Target: profilin from Aspergillus.

Target sequence: MSWQNYVDTSLVGTGHVDKAAIISGTGDSTWASSPGFSLTTDEFGSFIAGFSDASSLHSNGVFIDGQKYQVVTANANTIYGKNGTEGVYAYKTKQAVVVAHSPDGVVHKTAADTVQALGEYLTGLGY

Starting binder: SNMSEEEQIEALTKKYGAKLKATSDKLEKAGGVSSKEWKKALFKIFKKFDKAVAKVEKEAAKNQ

Predicted structure:
Amino acid sequence: MSWQNYVDTSLVGTGHVDKAAIISGTGDSTWASSPGFSLTTDEFGSFIAGFSDASSLHSNGVFIDGQKYQVVTANANTIYGKNGTEGVYAYKTKQAVVVAHSPDGVVHKTAADTVQALGEYLTGLGY
Amino acid sequence: SNMSEEEQIEALTKKYGAKLKATSDKLEKAGGVSSKEWKKALFKIFKKFDKAVAKVEKEAAKNQ
Repeated sequence: MSWQNYVDTSLVGTGHVDKAAIISGTGDSTWASSPGFSLTTDEFGSFIAGFSDASSLHSNGVFIDGQKYQVVTANANTIYGKNGTEGVYAYKTKQAVVVAHSPDGVVHKTAADTVQALGEYLTGLGY
Repeated sequence: SNMSEEEQIEALTKKYGAKLKATSDKLEKAGGVSSKEWKKALFKIFKKFDKAVAKVEKEAAKNQ
């Protein structure tokens, strides 16, 4: 099983997110990503730091693919942000971070549950 | 003669993507579904997808 298979099938294939990526838990490398879902090193760094510093995320927001999202939820393993009707979702496992984006028209709870389900699945596999 | 390993995995991606979409759409329409219920439903499909890909990979390795 490749990381790209998880992005394409288990995230984007559900229809509840349109773009996704799986990055290293340290934020220094992308293991897989959807076409057109480009996160900079700084954007990855902000996500990773935010799992340990939720107050800064709530104050500053997060930038994903050049867009700013207001953080609604942030804790040790979960980040949810929104910009109007669009959303971003991250779930931290032991070794990786699952990150995804939902376009206009997607129910944010459904997208968040999709990301959490894969994140918990990967955690159960030892990632 | 047969599909390549890459073509077989792409076909599985389409098949299991459709299953995940159908299940996710049903759960969304039902409403009131907890995160635990989402996880239970999707894990069954995640496991089947992993096993199907592993079978293709194992078969490809035998041809070497």

All structures and binding outcomes here are computed predictions rather than experimental measurements.

## Variant 1

Q: Is the binder edit pair T13→I/D50→P likely to harm binding?

A: Yes, it is predicted to be harmful. I13 gives up a hydrogen bond to target T9, and P50 loses the aspartate's hydrogen bonds to target Y6 and Y121. Proline may also distort the binder's second helix. The starting binder remains the working design.

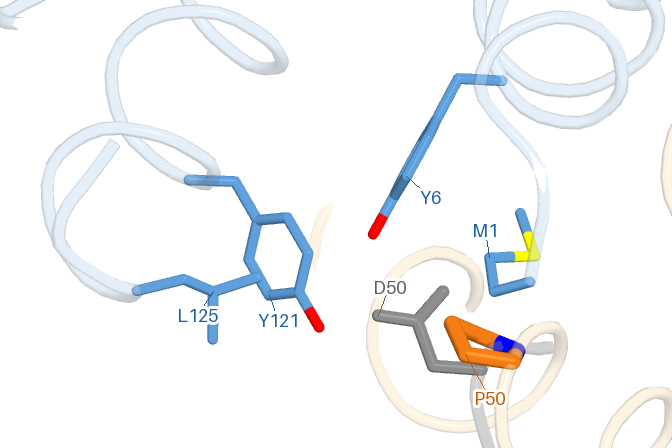
D50→P near target M1, Y6 and Y121, with the old side chain gray, the new one orange and target residues blue. Throughout, dashed lines are the polar contacts of just the one model drawn; the description keeps to bonds found in a majority of the models.

## Variant 2

Q: Is predicted binding impaired by E28→I/W38→F?

A: Not at all; it is greatly enhanced, and both edits enter the working design. F38 keeps tryptophan's contacts with target T110 and D113, while I28 still touches T110 but cannot hydrogen-bond to it. Binder S24 and S35 gain hydrogen bonds to target H16 and K109, respectively. The smaller ring may let the helices settle better, though neither edit is tested alone.

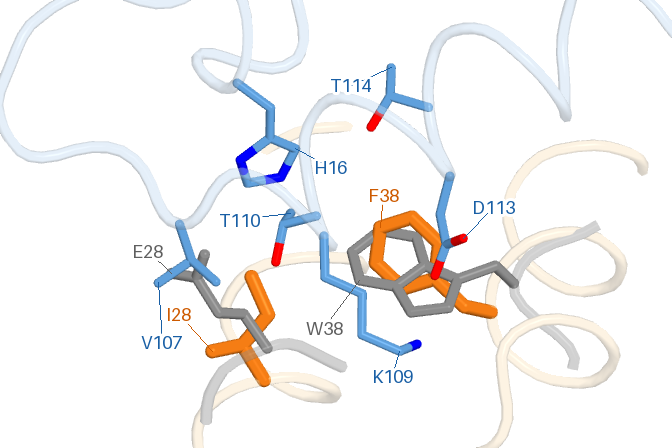
W38→F and E28→I near target H16, K109, T110 and D113.

## Variant 3

Q: Assuming L20→T/S35→H were built, would it beat the working design at binding?

A: Probably not; it is predicted to fall far short. T20 scarcely reaches target T9 and T14, which leucine rests against. H35 keeps a hydrogen bond to target D113 and trades target K109 for E120 as a partner. Its new contacts may be too little to offset the lost hydrophobic packing.

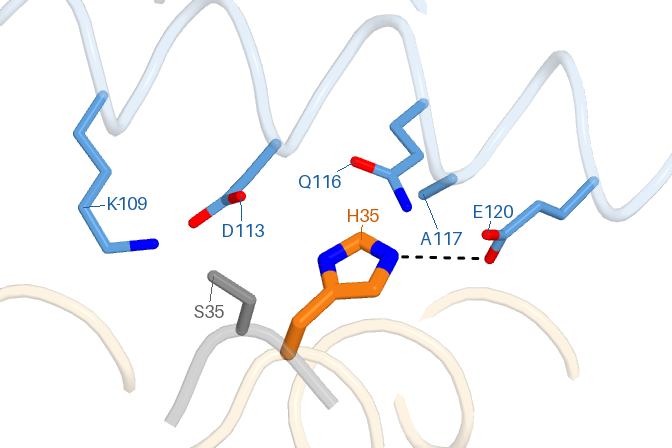
S35→H near target K109, D113, Q116 and E120.

## Variant 4

Q: Is I28→V/K39→S likely to harm binding?

A: No, it is predicted to be neutral, and the working design stays. Valine meets target T110 as isoleucine does. S39 replaces lysine's salt bridge to target E120 with a hydrogen bond, suggesting that an uncharged polar partner can serve here.

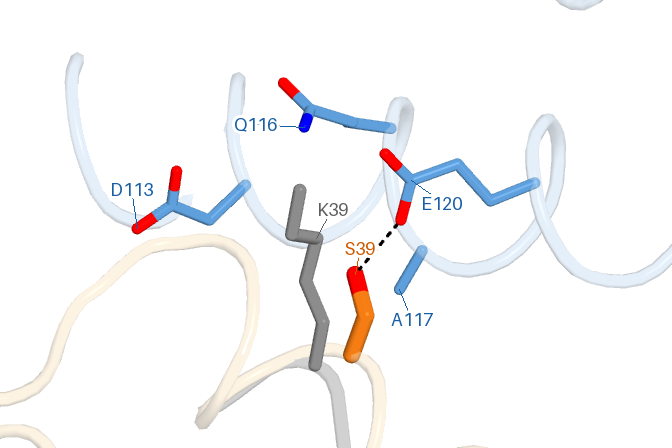
K39→S near target Q116, A117 and E120.

## Variant 5

Q: Is modelled binding impaired by L42→K/F43→I?

A: Yes, it is impaired. K42 keeps leucine's contacts with target T114 and A117, but placing a charge against their methyl groups is probably costly. I43 still meets target A117 and Y121 but loses the ring's contact with target E120. Either edit could be responsible.

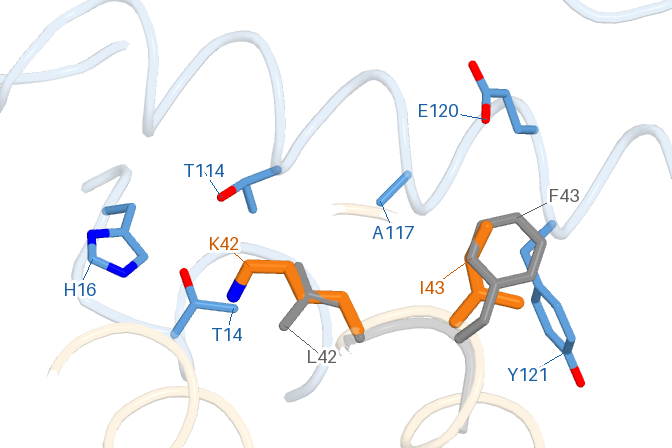
F43→I and L42→K near target T114, A117, E120 and Y121.

## Variant 6

Q: If F43→R/F46→W were made, would it bind better than the working design?

A: Probably not; it is expected to fall short. R43 adds a salt bridge to target E120, and W46 adds hydrogen bonds to target S10 and Y121. However, binder T13 loses its hydrogen bond to target T9, and binder L20 leaves target T14. The bulkier ring may push the binder's first helix out of place.

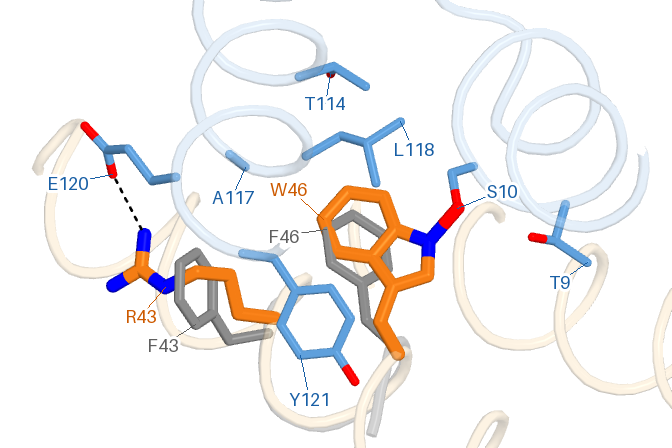
F46→W and F43→R near target S10, L118, E120 and Y121.

## Variant 7

Q: Is F46→M/V53→M likely to be harmful to binding?

A: Yes, harm is predicted. M46 meets the same target residues as phenylalanine (S10, A117, L118 and Y121), and M53 stays against target M1. Binder T13, however, loses its hold on target D8 and T9. A flexible chain at 46 may brace the interface less well than a ring.

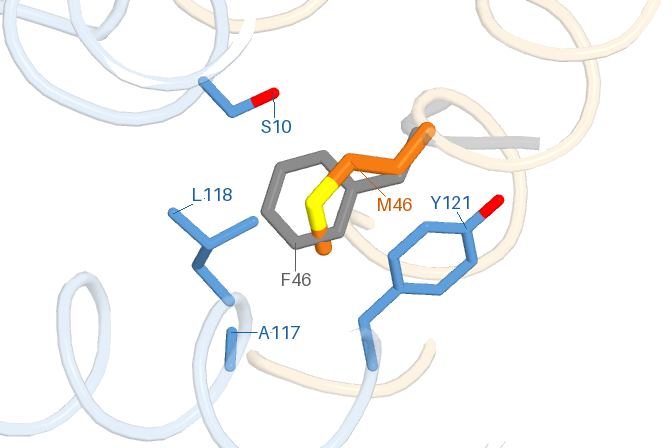
F46→M near target S10, A117, L118 and Y121.

## Variant 8

Q: Does L20→T/S24→N impair predicted binding?

A: Yes, severely. In the working design, L20 lies against target T9 and T14, and S24 hydrogen-bonds to target H16. The variant cannot be placed reliably on the target, so its contacts offer no explanation. Sharing L20→T with variant 3 casts suspicion on that edit without isolating it.

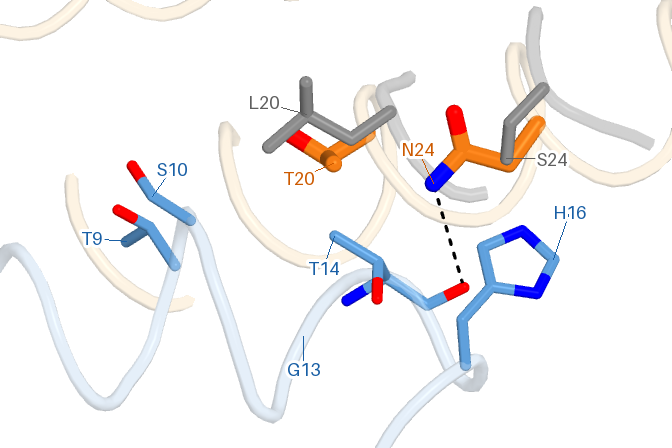
S24→N and L20→T near target T9, T14 and H16.

## Variant 9

Q: Assuming L42→I/D50→A were built, would it outdo the working design at binding?

A: Probably not; it is computed to be far weaker. I42 retains contact with target T114 and A117, but A50 loses the hydrogen bonds to target Y6 and Y121. That loss may matter, as may isoleucine's branching close to the helix backbone.

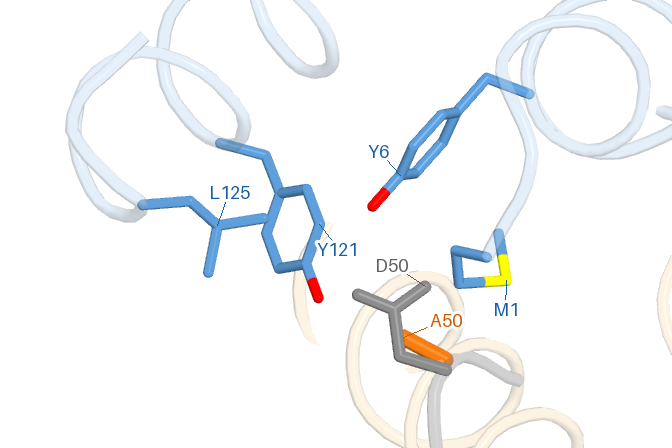
D50→A near target M1, Y6 and Y121.

## Variant 10

Q: Is T13→I/I28→E likely to harm binding?

A: No, it is predicted to be beneficial, and both edits join the working design. I13 lies against target D8 and T9 without threonine's hydrogen bond. The restored E28 reaches target V107 and hydrogen-bonds to target T110, while binder D25 regains its bond to target H16. These polar contacts may explain the gain, which also hints that W38→F drives the improvement in variant 2.

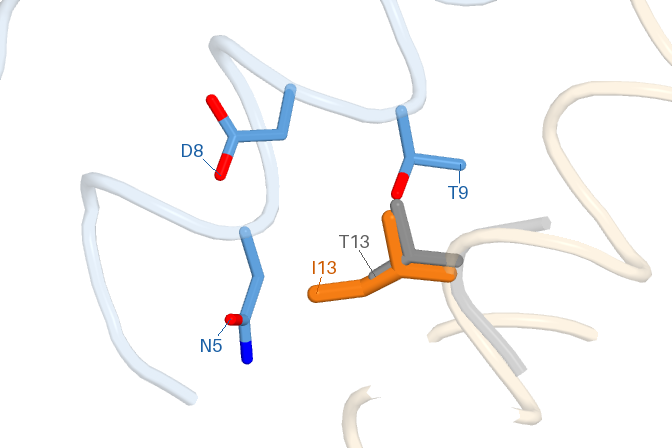
T13→I near target N5, D8 and T9.

## Variant 11

Q: Is computed binding impaired by F43→M/D50→A?

A: No, it is about preserved, and the working design is unchanged. M43 covers target A117, E120 and Y121 as phenylalanine does. A50 again loses the hydrogen bonds to target Y6 and Y121, so either they are dispensable here or methionine compensates.

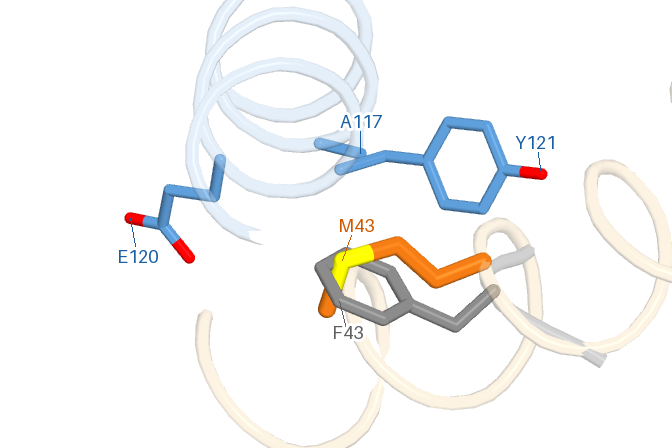
F43→M near target A117, E120 and Y121.

## Variant 12

Q: If G17→Y/F49→W were built, would it bind better than the working design?

A: Probably not; it is predicted to trail by a wide margin. Y17 rests on target G13, which glycine only grazes, while W49 keeps target M1 but loses target N5 and T9. Binder K21 and D25 also lose their contacts with target T14 and H16, respectively. The added bulk may disturb a close fit.

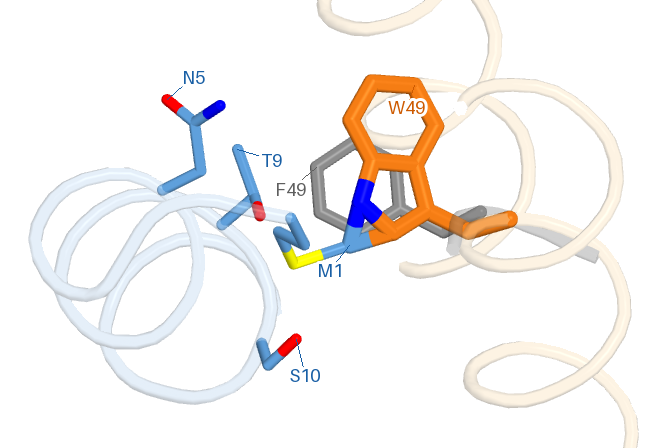
F49→W near target M1, N5 and T9.

## Variant 13

Q: Is K21→T/K47→E likely to be harmful to binding?

A: Yes, the predicted harm is large. T21 trades lysine's packing against target T14 for a hydrogen bond to the backbone of target G13, and E47 all but loses target Y121. Both lysines may be useful for their long hydrocarbon stems, which the replacements cannot match.

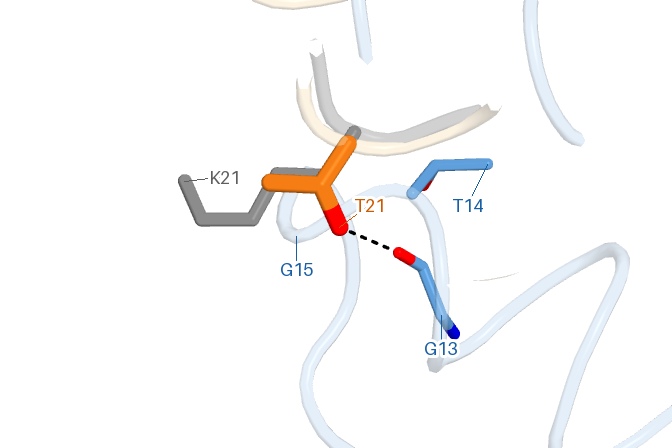
K21→T near target G13, T14 and G15.

## Variant 14

Q: Does K21→D/F38→Y impair modelled binding?

A: Yes, greatly. D21 still touches target T14, and Y38 keeps the ring's contacts while adding a hydrogen bond to target T114. Binder D25 loses its bond to target H16. The contacts hardly explain so large a drop; repulsion between binder D21 and D25, or the cost of burying a hydroxyl, may contribute.

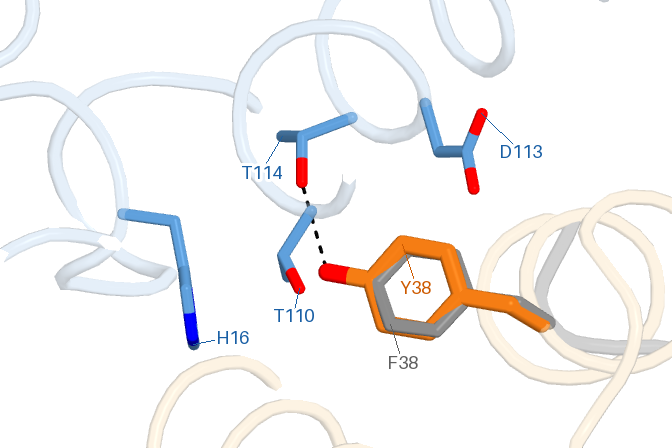
F38→Y near target H16, T110, D113 and T114.

## Variant 15

Q: Assuming D25→I/D50→A were made, would it beat the working design at binding?

A: Probably not; it is expected to be weaker. I25 cannot hydrogen-bond to target H16, nor A50 to target Y6 and Y121. Since variant 11 tolerates D50→A, the loss at H16 may be the cause, unless M43 masks a cost in that variant.

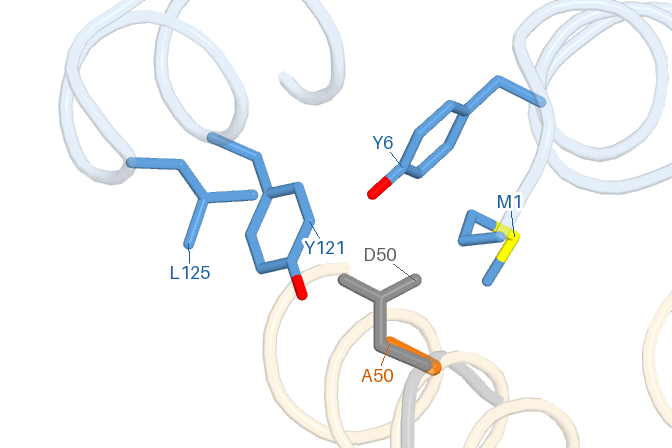
D50→A beside target M1, Y6, Y121 and L125.

## Variant 16

Q: Is G17→Q/D50→I likely to harm binding?

A: Yes, severe harm is predicted. No dependable model of the complex emerges, so the new contacts are unknown. Glutamine may crowd target T9 and G13, which lie close to the glycine, and isoleucine cannot supply aspartate's hydrogen bonds to target Y6 and Y121.

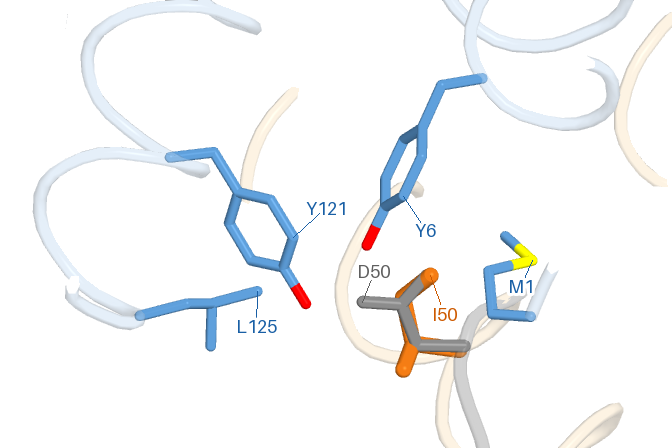
D50→I near target M1, Y6 and Y121.

## The best design

Variant 10 ranks best overall. It differs from the start by T13→I/W38→F and is predicted to bind far better, with a confidently modelled interface.

Final sequence: SNMSEEEQIEALIKKYGAKLKATSDKLEKAGGVSSKEFKKALFKIFKKFDKAVAKVEKEAAKNQ

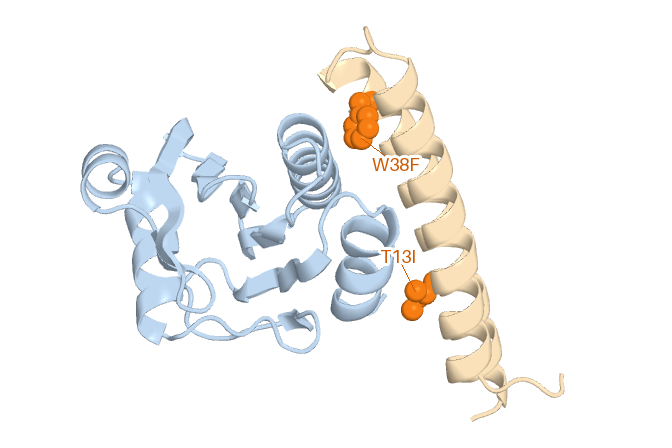
The final complex, with the target pale blue, the binder pale orange and the side chains from T13→I/W38→F as orange spheres.

## What this target wants

The predictions favor a hydrophobic core of closely fitted side chains. Binder L20 covers target T9, S10 and T14; binder L42, F43 and F46 cover the target surface around A117 and Y121; and binder F49 meets target M1, N5 and T9. Phenylalanine appears preferable to tryptophan or tyrosine at binder position 38, while isoleucine suits 13 and methionine seems acceptable at 43.

Around that core, the favored design offers polar partners: S24 and D25 for target H16, E28 for target T110, S35 for target K109 and D113, and D50 for target Y6 and Y121, although D50 is not always essential. Lysine is favored at binder positions 21 and 47, whereas serine can apparently replace it at 39.

Because the edits come in pairs, the warnings for single positions are inferences. In the binder, the predictions disfavor enlarging G17, shortening L20 or K21, charging position 42, replacing F46 or F49, and putting proline in the second helix. An extra hydrogen bond or salt bridge does not ensure better predicted binding when contacts elsewhere give way.